# Designing a nanobody against a fungal ribosomal protein/NADH dehydrogenase domain-containing protein

The target is a fungal ribosomal protein/NADH dehydrogenase domain-containing protein.

Target sequence: MASALRKALPAAVREIRILACQTSEQSAGARNFIQKAYLDVKKANPDLPIMFREAQGTPARAFVRLERGVERQVSLSGAADSAEVEKRIASILPS

Starting nanobody, numbered sequentially rather than by an antibody scheme: QVQLQESGGGLVQPGGSLRLSCAASGTLASILVLGWYRQAPGKERELVASIISEGKTLYAESVEGRFTISRDNVKNTLYLQMNSLKPEDTAMYYCRDEMEGSWGQGTQVTVSS

Predicted starting complex, target first:
């Protein structure tokens, strides 16, 4: 499961954005992802922008931008750790 | 939003060393992930090194063992120590706030005899 992101991702994936709250429990998994997984994902995908925006009170979400302006999103709210965040983001990647 | 400015580039002979600096207009310690990138003429911009707030680092294979990324939160500065420089290291070097996606202006490094 976690390995779905820590490898070369499909070329169609152009950007990943994560929105999260700085302090809330509903965003804890999203924050954990940055600490546990970000560098491994970046090592496997050095040209892929992976951005993380924090704002107080924002529900955690991930957006994946694909070729030709296509964008998908998934809630990260309530994900307990990086493994769950990675699984949710993988669920919206192209096959 | 933190603004970043690179400095420390220059002309150096093969085998030489340079230390690049990236000064932040805001608090560097608040930036979760920082990186150095480079772009050689006619090539795409490539990742050189990254550092997260916990201190973990990542290096491109082409520079591992020769370059060291570090941050100094007292001086509010990100560094790239480049040792054993080679002509293929010639490029414009950029620091980047990986979380915001913002770039510095770049500093030129030229390695030639």
């Amino acid at each position: 499961m976690a390995s779905a992101l820590r490898k070369a991702l499909p070329a169609a994936v152009r950007e990943i954005r994560i929105l999260a709250c700085q302090t809330s429990e509903q965003s804890a998994g999203a924050r954990n992802f940055i600490q546990k997984a970000y560098l491994d994902v970046k090592k496997a995908n050095p040209d892929l922008p992976i951005m993380f925006r924090e704002a107080q009170g924002t529900p955690a979400r991930a957006f994946v931008r694909l070729e030709r302006g296509v964008e998908r999103q998934v809630s990260l709210s309530g994900a307990a750790d990086s493994a769950e965040v990675e699984k949710r983001i993988a669920s919206i990647l192209p096959s | 939003q933190v603004q970043l400015q690179e400095s420390g580039g220059g002309l150096v002979q093969p085998g030489g060393s340079l230390r690049l600096s990236c000064a932040a207009s805001g608090t560097l310690a608040s930036i979760l992930v920082l990186g150095w990138y480079r772009q050689a003429p006619g090539k795409e911009r490539e990742l050189v090194a990254s550092i997260i707030s916990e201190g973990k680092t990542l290096y491109a294979e082409s520079v591992e063992g020769r370059f060291t990324i570090s941050r100094d939160n007292v001086k509010n500065t990100l560094y790239l120590q480049m040792n054993s420089l080679k002509p293929e290291d010639t490029a414009m070097y950029y620091c980047r706030d990986e979380m915001e996606g913002s770039w510095g202006q770049g500093t030129q490094v030229t390695v030639s005899s």

All structures and binding effects here are a computer model's predictions, presumably reasonable but not measured.

## CDR2, CDR3 and the target's helix

Trial 1 makes Leu58Phe and Glu100Gln, and the variant is predicted to bind worse than the starting design. Binder Leu58, in CDR2, rests against Leu39, Lys42 and Lys43 on a target helix, while Glu100, in CDR3, forms a salt bridge with target Arg53. The variant has no reliable pose, so its contacts are unknown. A rigid ring may fit poorly at 58, and neutral glutamine cannot keep the salt bridge.

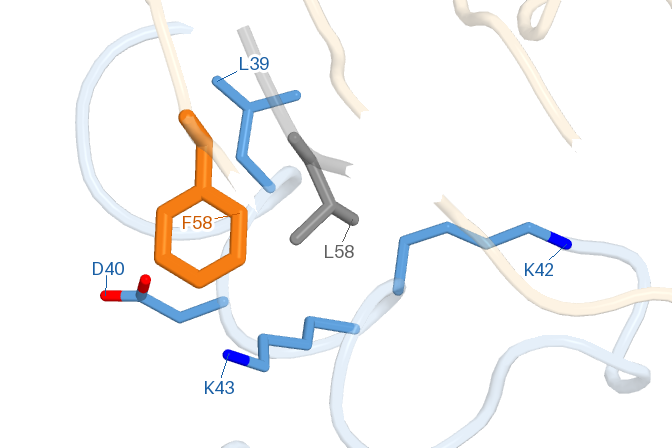
Leu58Phe beside target Leu39, Asp40, Lys42 and Lys43, with the old side chain gray, the new one orange and target residues blue. Each close-up shows one of several predicted models, with close polar atoms joined by dashes; the text counts only contacts that most of the models share.

In trial 2, Val33Tyr and Glu54Leu render the binder less potent in the prediction. Binder Val33, in CDR1, lies against target Tyr38, and binder Glu54, in CDR2, against target Gln35. No dependable complex emerges. Tyrosine may be too large for valine's space, though the loss could come from either substitution.

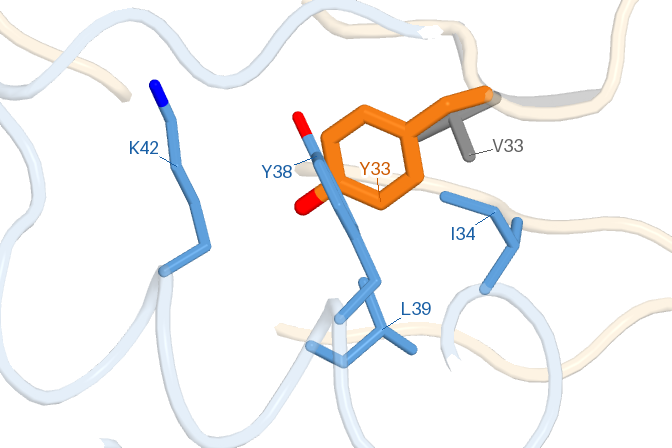
Val33Tyr, overlaid on the earlier design's pose, with target Ile34, Tyr38, Leu39 and Lys42.

Trial 3 brings Leu58His and Glu100Ser, and next to the best design so far, still the starting one, modelled binding is worse. The pose is again uncertain. Histidine puts a polar ring where leucine meets hydrocarbon, and serine gives up the charge that pairs with target Arg53.

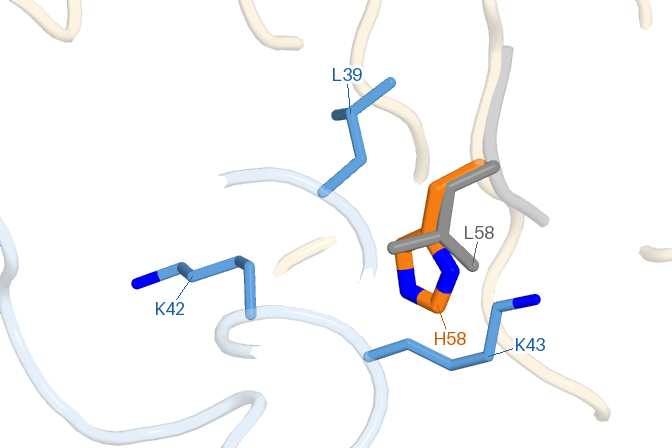
Leu58His with target Leu39, Lys42 and Lys43.

Trial 4 evaluates Glu54Gln with Leu58Asn, and the computed verdict is unfavorable. Glutamine keeps the shape of the binder residue touching target Gln35, but asparagine offers an amide to target Leu39 and the greasy stems of the two lysines. That mismatch is plausible, though there is no trustworthy pose to confirm it.

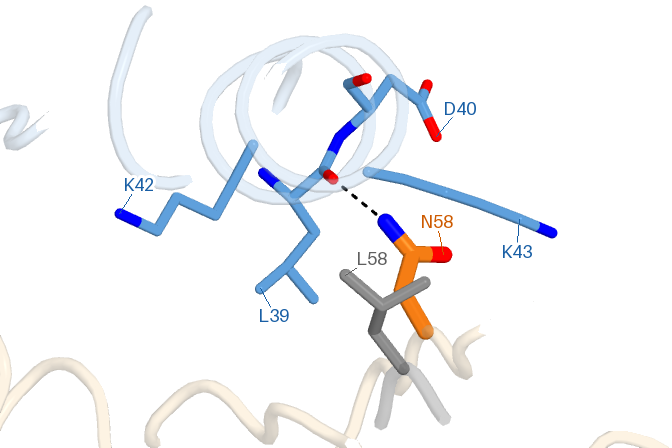
Leu58Asn with target Leu39, Asp40, Lys42 and Lys43.

In trial 5, Lys56Ser and Gly101Ser give a predicted loss of affinity. Binder Lys56, in CDR2, only grazes target Gln35 and Leu39, and Gly101, in CDR3, only brushes target Met51. Such light contacts do not explain why the variant lacks a settled pose.

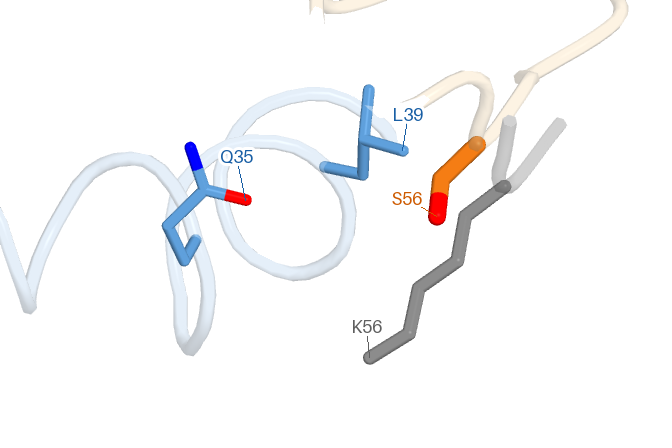
Lys56Ser with target Gln35 and Leu39.

## CDR1 and the neighboring CDR2

Trial 6 makes Ala29Met and Leu32Asp in CDR1, and the variant is expected to bind better. Binder Ala29 has no consistent contact, whereas the longer Met29 reaches target Phe52 and Glu54. Binder Leu32 lies against target Ile34 and Phe52, but Asp32 makes no lasting contact.

Nearby, binder Ser30 gains a hydrogen bond to target Glu54, and binder Ile31 settles against target Arg31 and Ile34. Framework Glu44 also loses its close, like-charged encounter with target Asp47. The loop seems to engage the target through different residues, although neither substitution can take sole credit. Both are carried forward in the new best design so far.

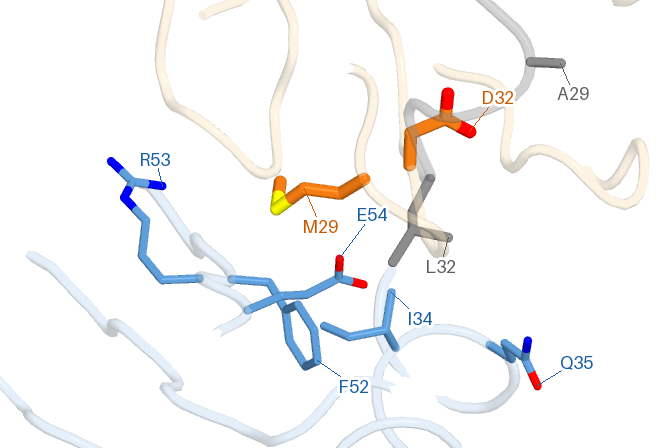
Leu32Asp and Ala29Met with target Ile34, Gln35, Phe52, Arg53 and Glu54.

In trial 7, Ser30Arg and Glu54Leu render the binder a weaker predicted partner. Binder Ser30 hydrogen-bonds to target Glu54 through both backbone and side chain, while Arg30 bonds instead to the backbone of target Gln22. The binder's new Leu54 lies against target Gln35, which its glutamate hardly reaches in this design. The exchange of hydrogen bonds may be a poor one, or leucine may be ill suited to a polar neighbor.

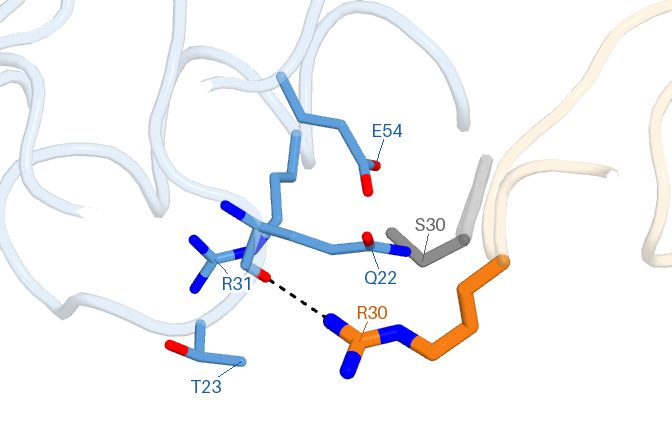
Ser30Arg with target Gln22, Thr23, Arg31 and Glu54.

Trial 8 pairs Val33Phe with Leu58Gln, and next to the best design so far, the variant is modelled as binding far worse. No convincing pose is found. Like tyrosine earlier, phenylalanine may crowd target Tyr38, while glutamine makes the contact with target Leu39 more polar.

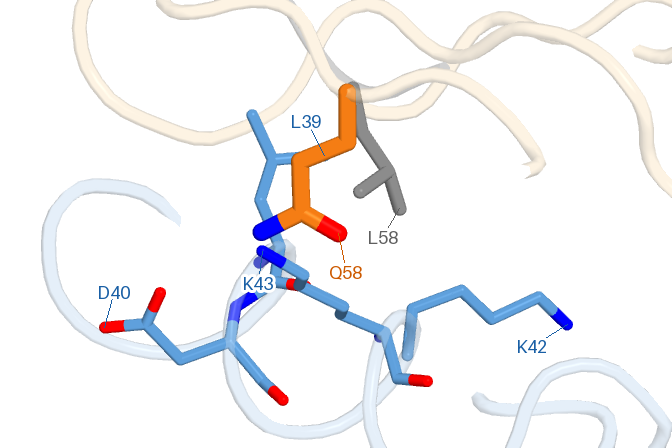
Leu58Gln, overlaid on the earlier design's pose, with target Leu39, Asp40, Lys42 and Lys43.

Trial 9 evaluates Met29Ala with Ile52Thr, and the predicted effect is unfavorable. In CDR2, Thr52 keeps isoleucine's contact with target Leu39 and adds a hydrogen bond to target Gln35, as does neighboring binder Ser53.

In CDR1, however, alanine gives up methionine's hold on target Phe52 and Glu54, and the contacts gained by binder Ser30 and Ile31 disappear. Binder Asp32 now lies against target Ile34 and near the like charge of target Glu54. This suggests that Met29 helps hold the loop in an arrangement that tolerates Asp32.

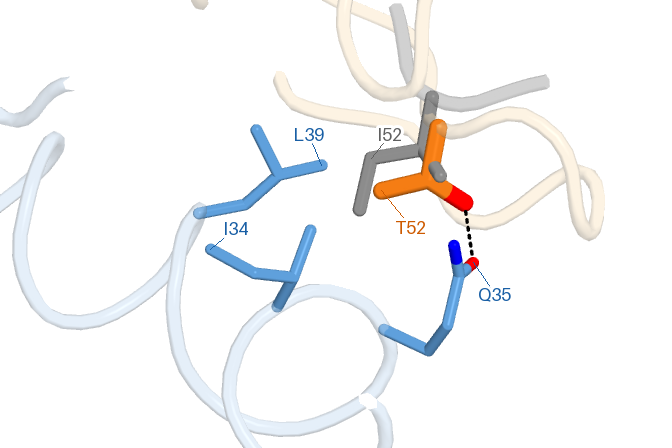
Ile52Thr with target Ile34, Gln35 and Leu39.

In trial 10, Met29Lys and Leu58His give a large predicted loss of affinity. The variant cannot be placed reliably. Lysine could in principle pair with target Glu54, but it also brings a charge toward target Phe52, and histidine again replaces the binder's nonpolar contact on the helix.

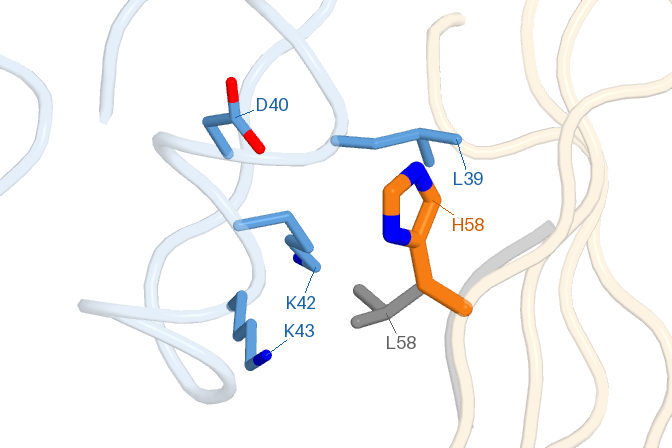
Leu58His, overlaid on the earlier design's pose, with target Leu39, Asp40, Lys42 and Lys43.

## CDR3 and CDR2 along the helix and strand

Trial 11 makes Leu58Tyr and Glu100Trp, and the variant is predicted to bind far worse. In the best design so far, binder Glu100 holds target Arg53 through a backbone hydrogen bond, which tryptophan could in principle keep. With no credible pose, crowding by either new ring is only a guess.

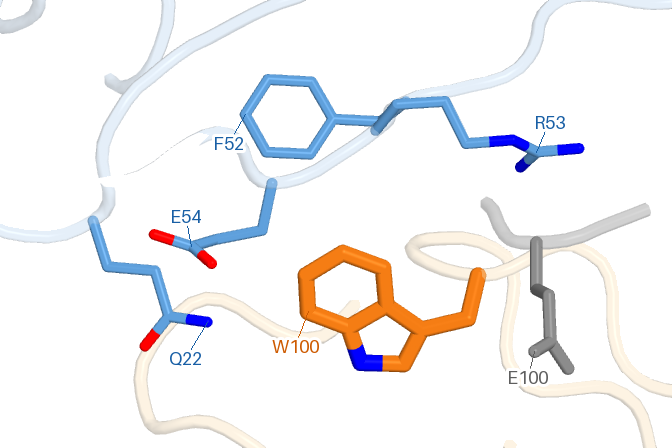
Glu100Trp with target Gln22, Phe52, Arg53 and Glu54.

In trial 12, Ser30Gly and Leu58Tyr render the binder much less potent in the model. The complex is left undefined. Glycine removes the hydroxyl that bonds to target Glu54 and may loosen CDR1, while tyrosine again replaces the leucine lying on target Leu39, Lys42 and Lys43.

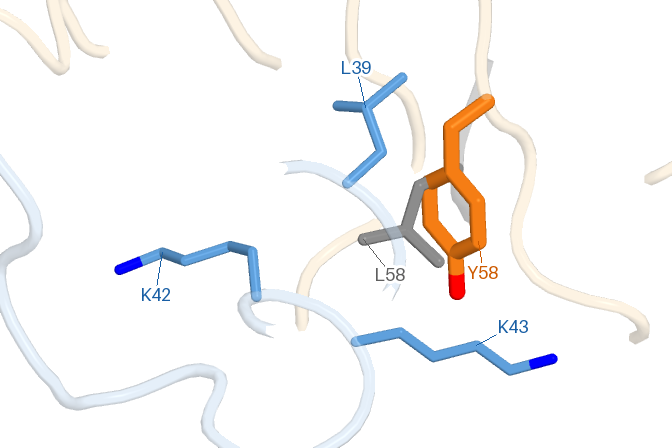
Leu58Tyr with target Leu39, Lys42 and Lys43.

Trial 13 combines Leu58Trp with Glu98Asp, and next to the best design so far, computed binding is far worse. Binder Glu98, in CDR3, rests on target Tyr38. Aspartate keeps its charge on a shorter arm, whereas tryptophan adds considerable bulk against the helix. The larger change is the likelier cause, but no reliable pose is available to check.

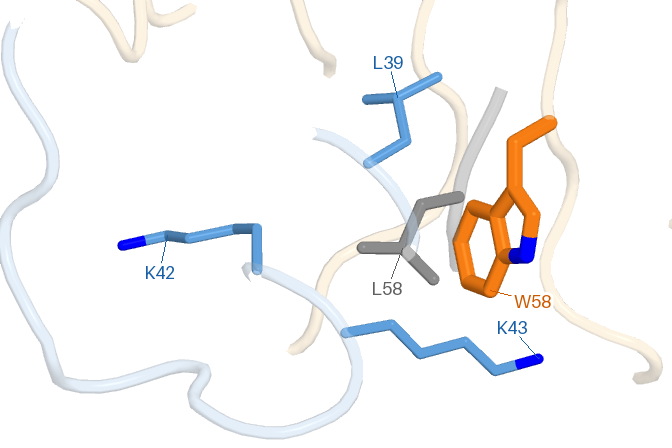
Leu58Trp with target Leu39, Lys42 and Lys43.

Trial 14 evaluates Ser50Tyr with Glu98Lys, and the prediction is strongly unfavorable. Binder Ser50, in CDR2, just skims target Leu39, perhaps leaving too little room for a ring. Lysine at 98 would put a positive charge near target Lys42. Both explanations are inferences, since the variant has no clear pose.

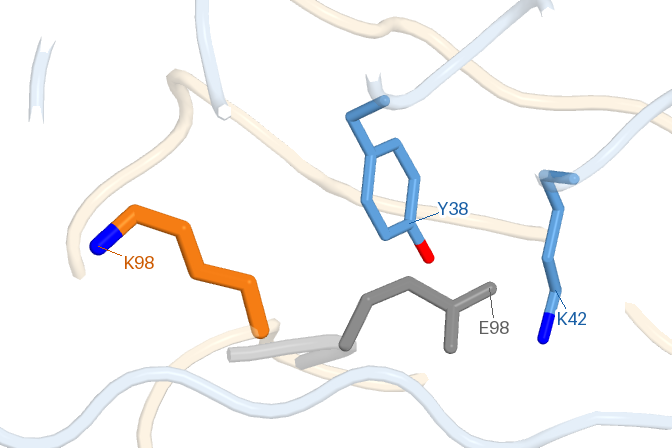
Glu98Lys, overlaid on the earlier design's pose, with target Tyr38 and Lys42.

In trial 15, Ser50Tyr and Glu100Thr give a steep predicted drop in affinity. The pose is again unresolved. The shared tyrosine points toward crowding near target Leu39, although threonine could also disturb the binder's backbone bond to target Arg53.

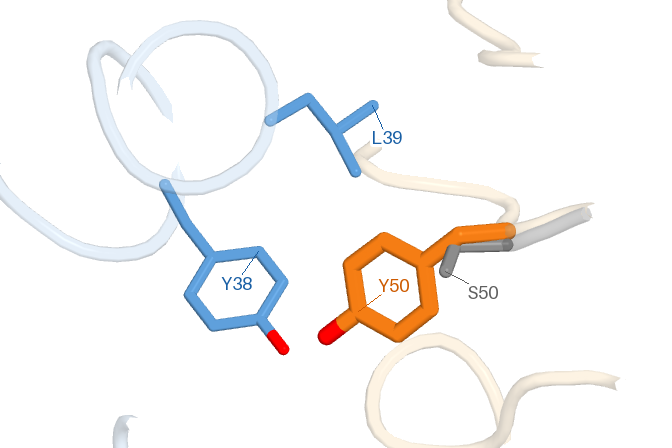
Ser50Tyr, overlaid on the earlier design's pose, with target Tyr38 and Leu39.

Trial 16 makes Thr57Trp and Met99Leu, and the variant is expected to bind far worse. Binder Thr57, in CDR2, scarcely meets target Leu39. Met99, in CDR3, nestles among target Ile34, Tyr38 and Phe52, and its backbone hydrogen-bonds to Phe52 and Arg53. No dependable pose results. Branched leucine may not fit where flexible methionine does, or tryptophan may disrupt CDR2.

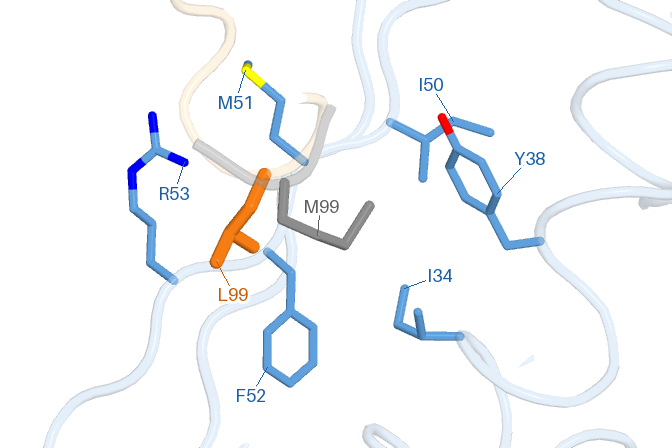
Met99Leu, overlaid on the earlier design's pose, with target Ile34, Tyr38, Ile50, Met51, Phe52 and Arg53.

In trial 17, Ile52Thr and Glu98Asp render the binder more potent in the prediction. Binder Thr52 keeps the contact with target Leu39, and also touches and hydrogen-bonds to target Gln35. Asp98 still rests on target Tyr38, but adds a hydrogen bond to it and a salt bridge with target Lys42. The shorter arm appears to position the charge better.

Binder Ser50 now lies against target Leu39, and binder Ser53 and the backbone of binder Glu54 bond to target Gln35. Binder Ser30 loses its bond to target Glu54, and Ile31 its contact with target Ile34. Both substitutions are carried forward. Each appeared earlier in a losing pair, so a pair's result need not describe its members.

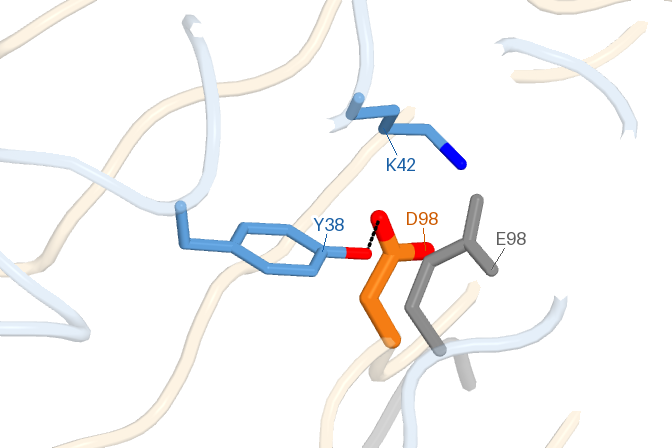
Glu98Asp with target Tyr38 and Lys42.

## The interface as a whole

The best design overall carries Ala29Met, Leu32Asp, Ile52Thr and Glu98Asp. It is predicted to bind far better than the starting design, with moderate confidence in the modelled interface.

Final sequence: QVQLQESGGGLVQPGGSLRLSCAASGTLMSIDVLGWYRQAPGKERELVASITSEGKTLYAESVEGRFTISRDNVKNTLYLQMNSLKPEDTAMYYCRDDMEGSWGQGTQVTVSS

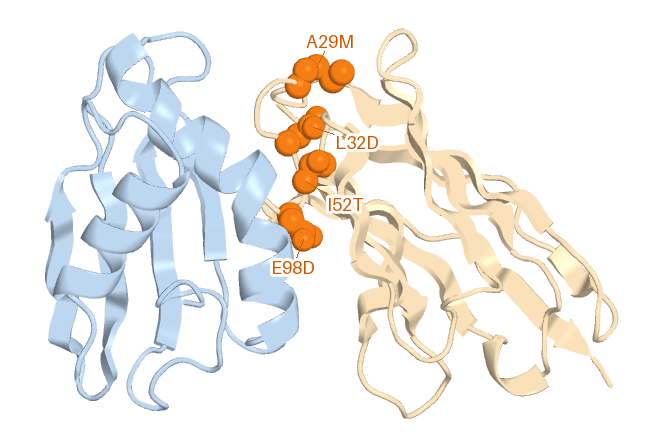
The final complex, with the target pale blue, the binder pale orange and side chains that differ from the start as orange spheres.

The predictions favor a binder that covers the target's helix with well-fitting nonpolar side chains and compact polar partners. Binder Val33 meets target Tyr38, Leu58 covers target Leu39 and Lys43, and Met99 sits among target Ile34, Tyr38 and Phe52. Small hydroxyl side chains at binder positions 52 and 53 suit target Gln35, and a short acid at 98 suits target Tyr38 and Lys42. In CDR1, Met29 is favored alongside Asp32, although neither is among the final model's main contacts.

The predictions argue against aromatic rings at binder positions 33 and 50, aromatic or polar replacements for Leu58, and a positive charge at 98. Replacing Met99 or Glu100 also fares poorly. Because every substitution was tested with a partner, these preferences remain inferences.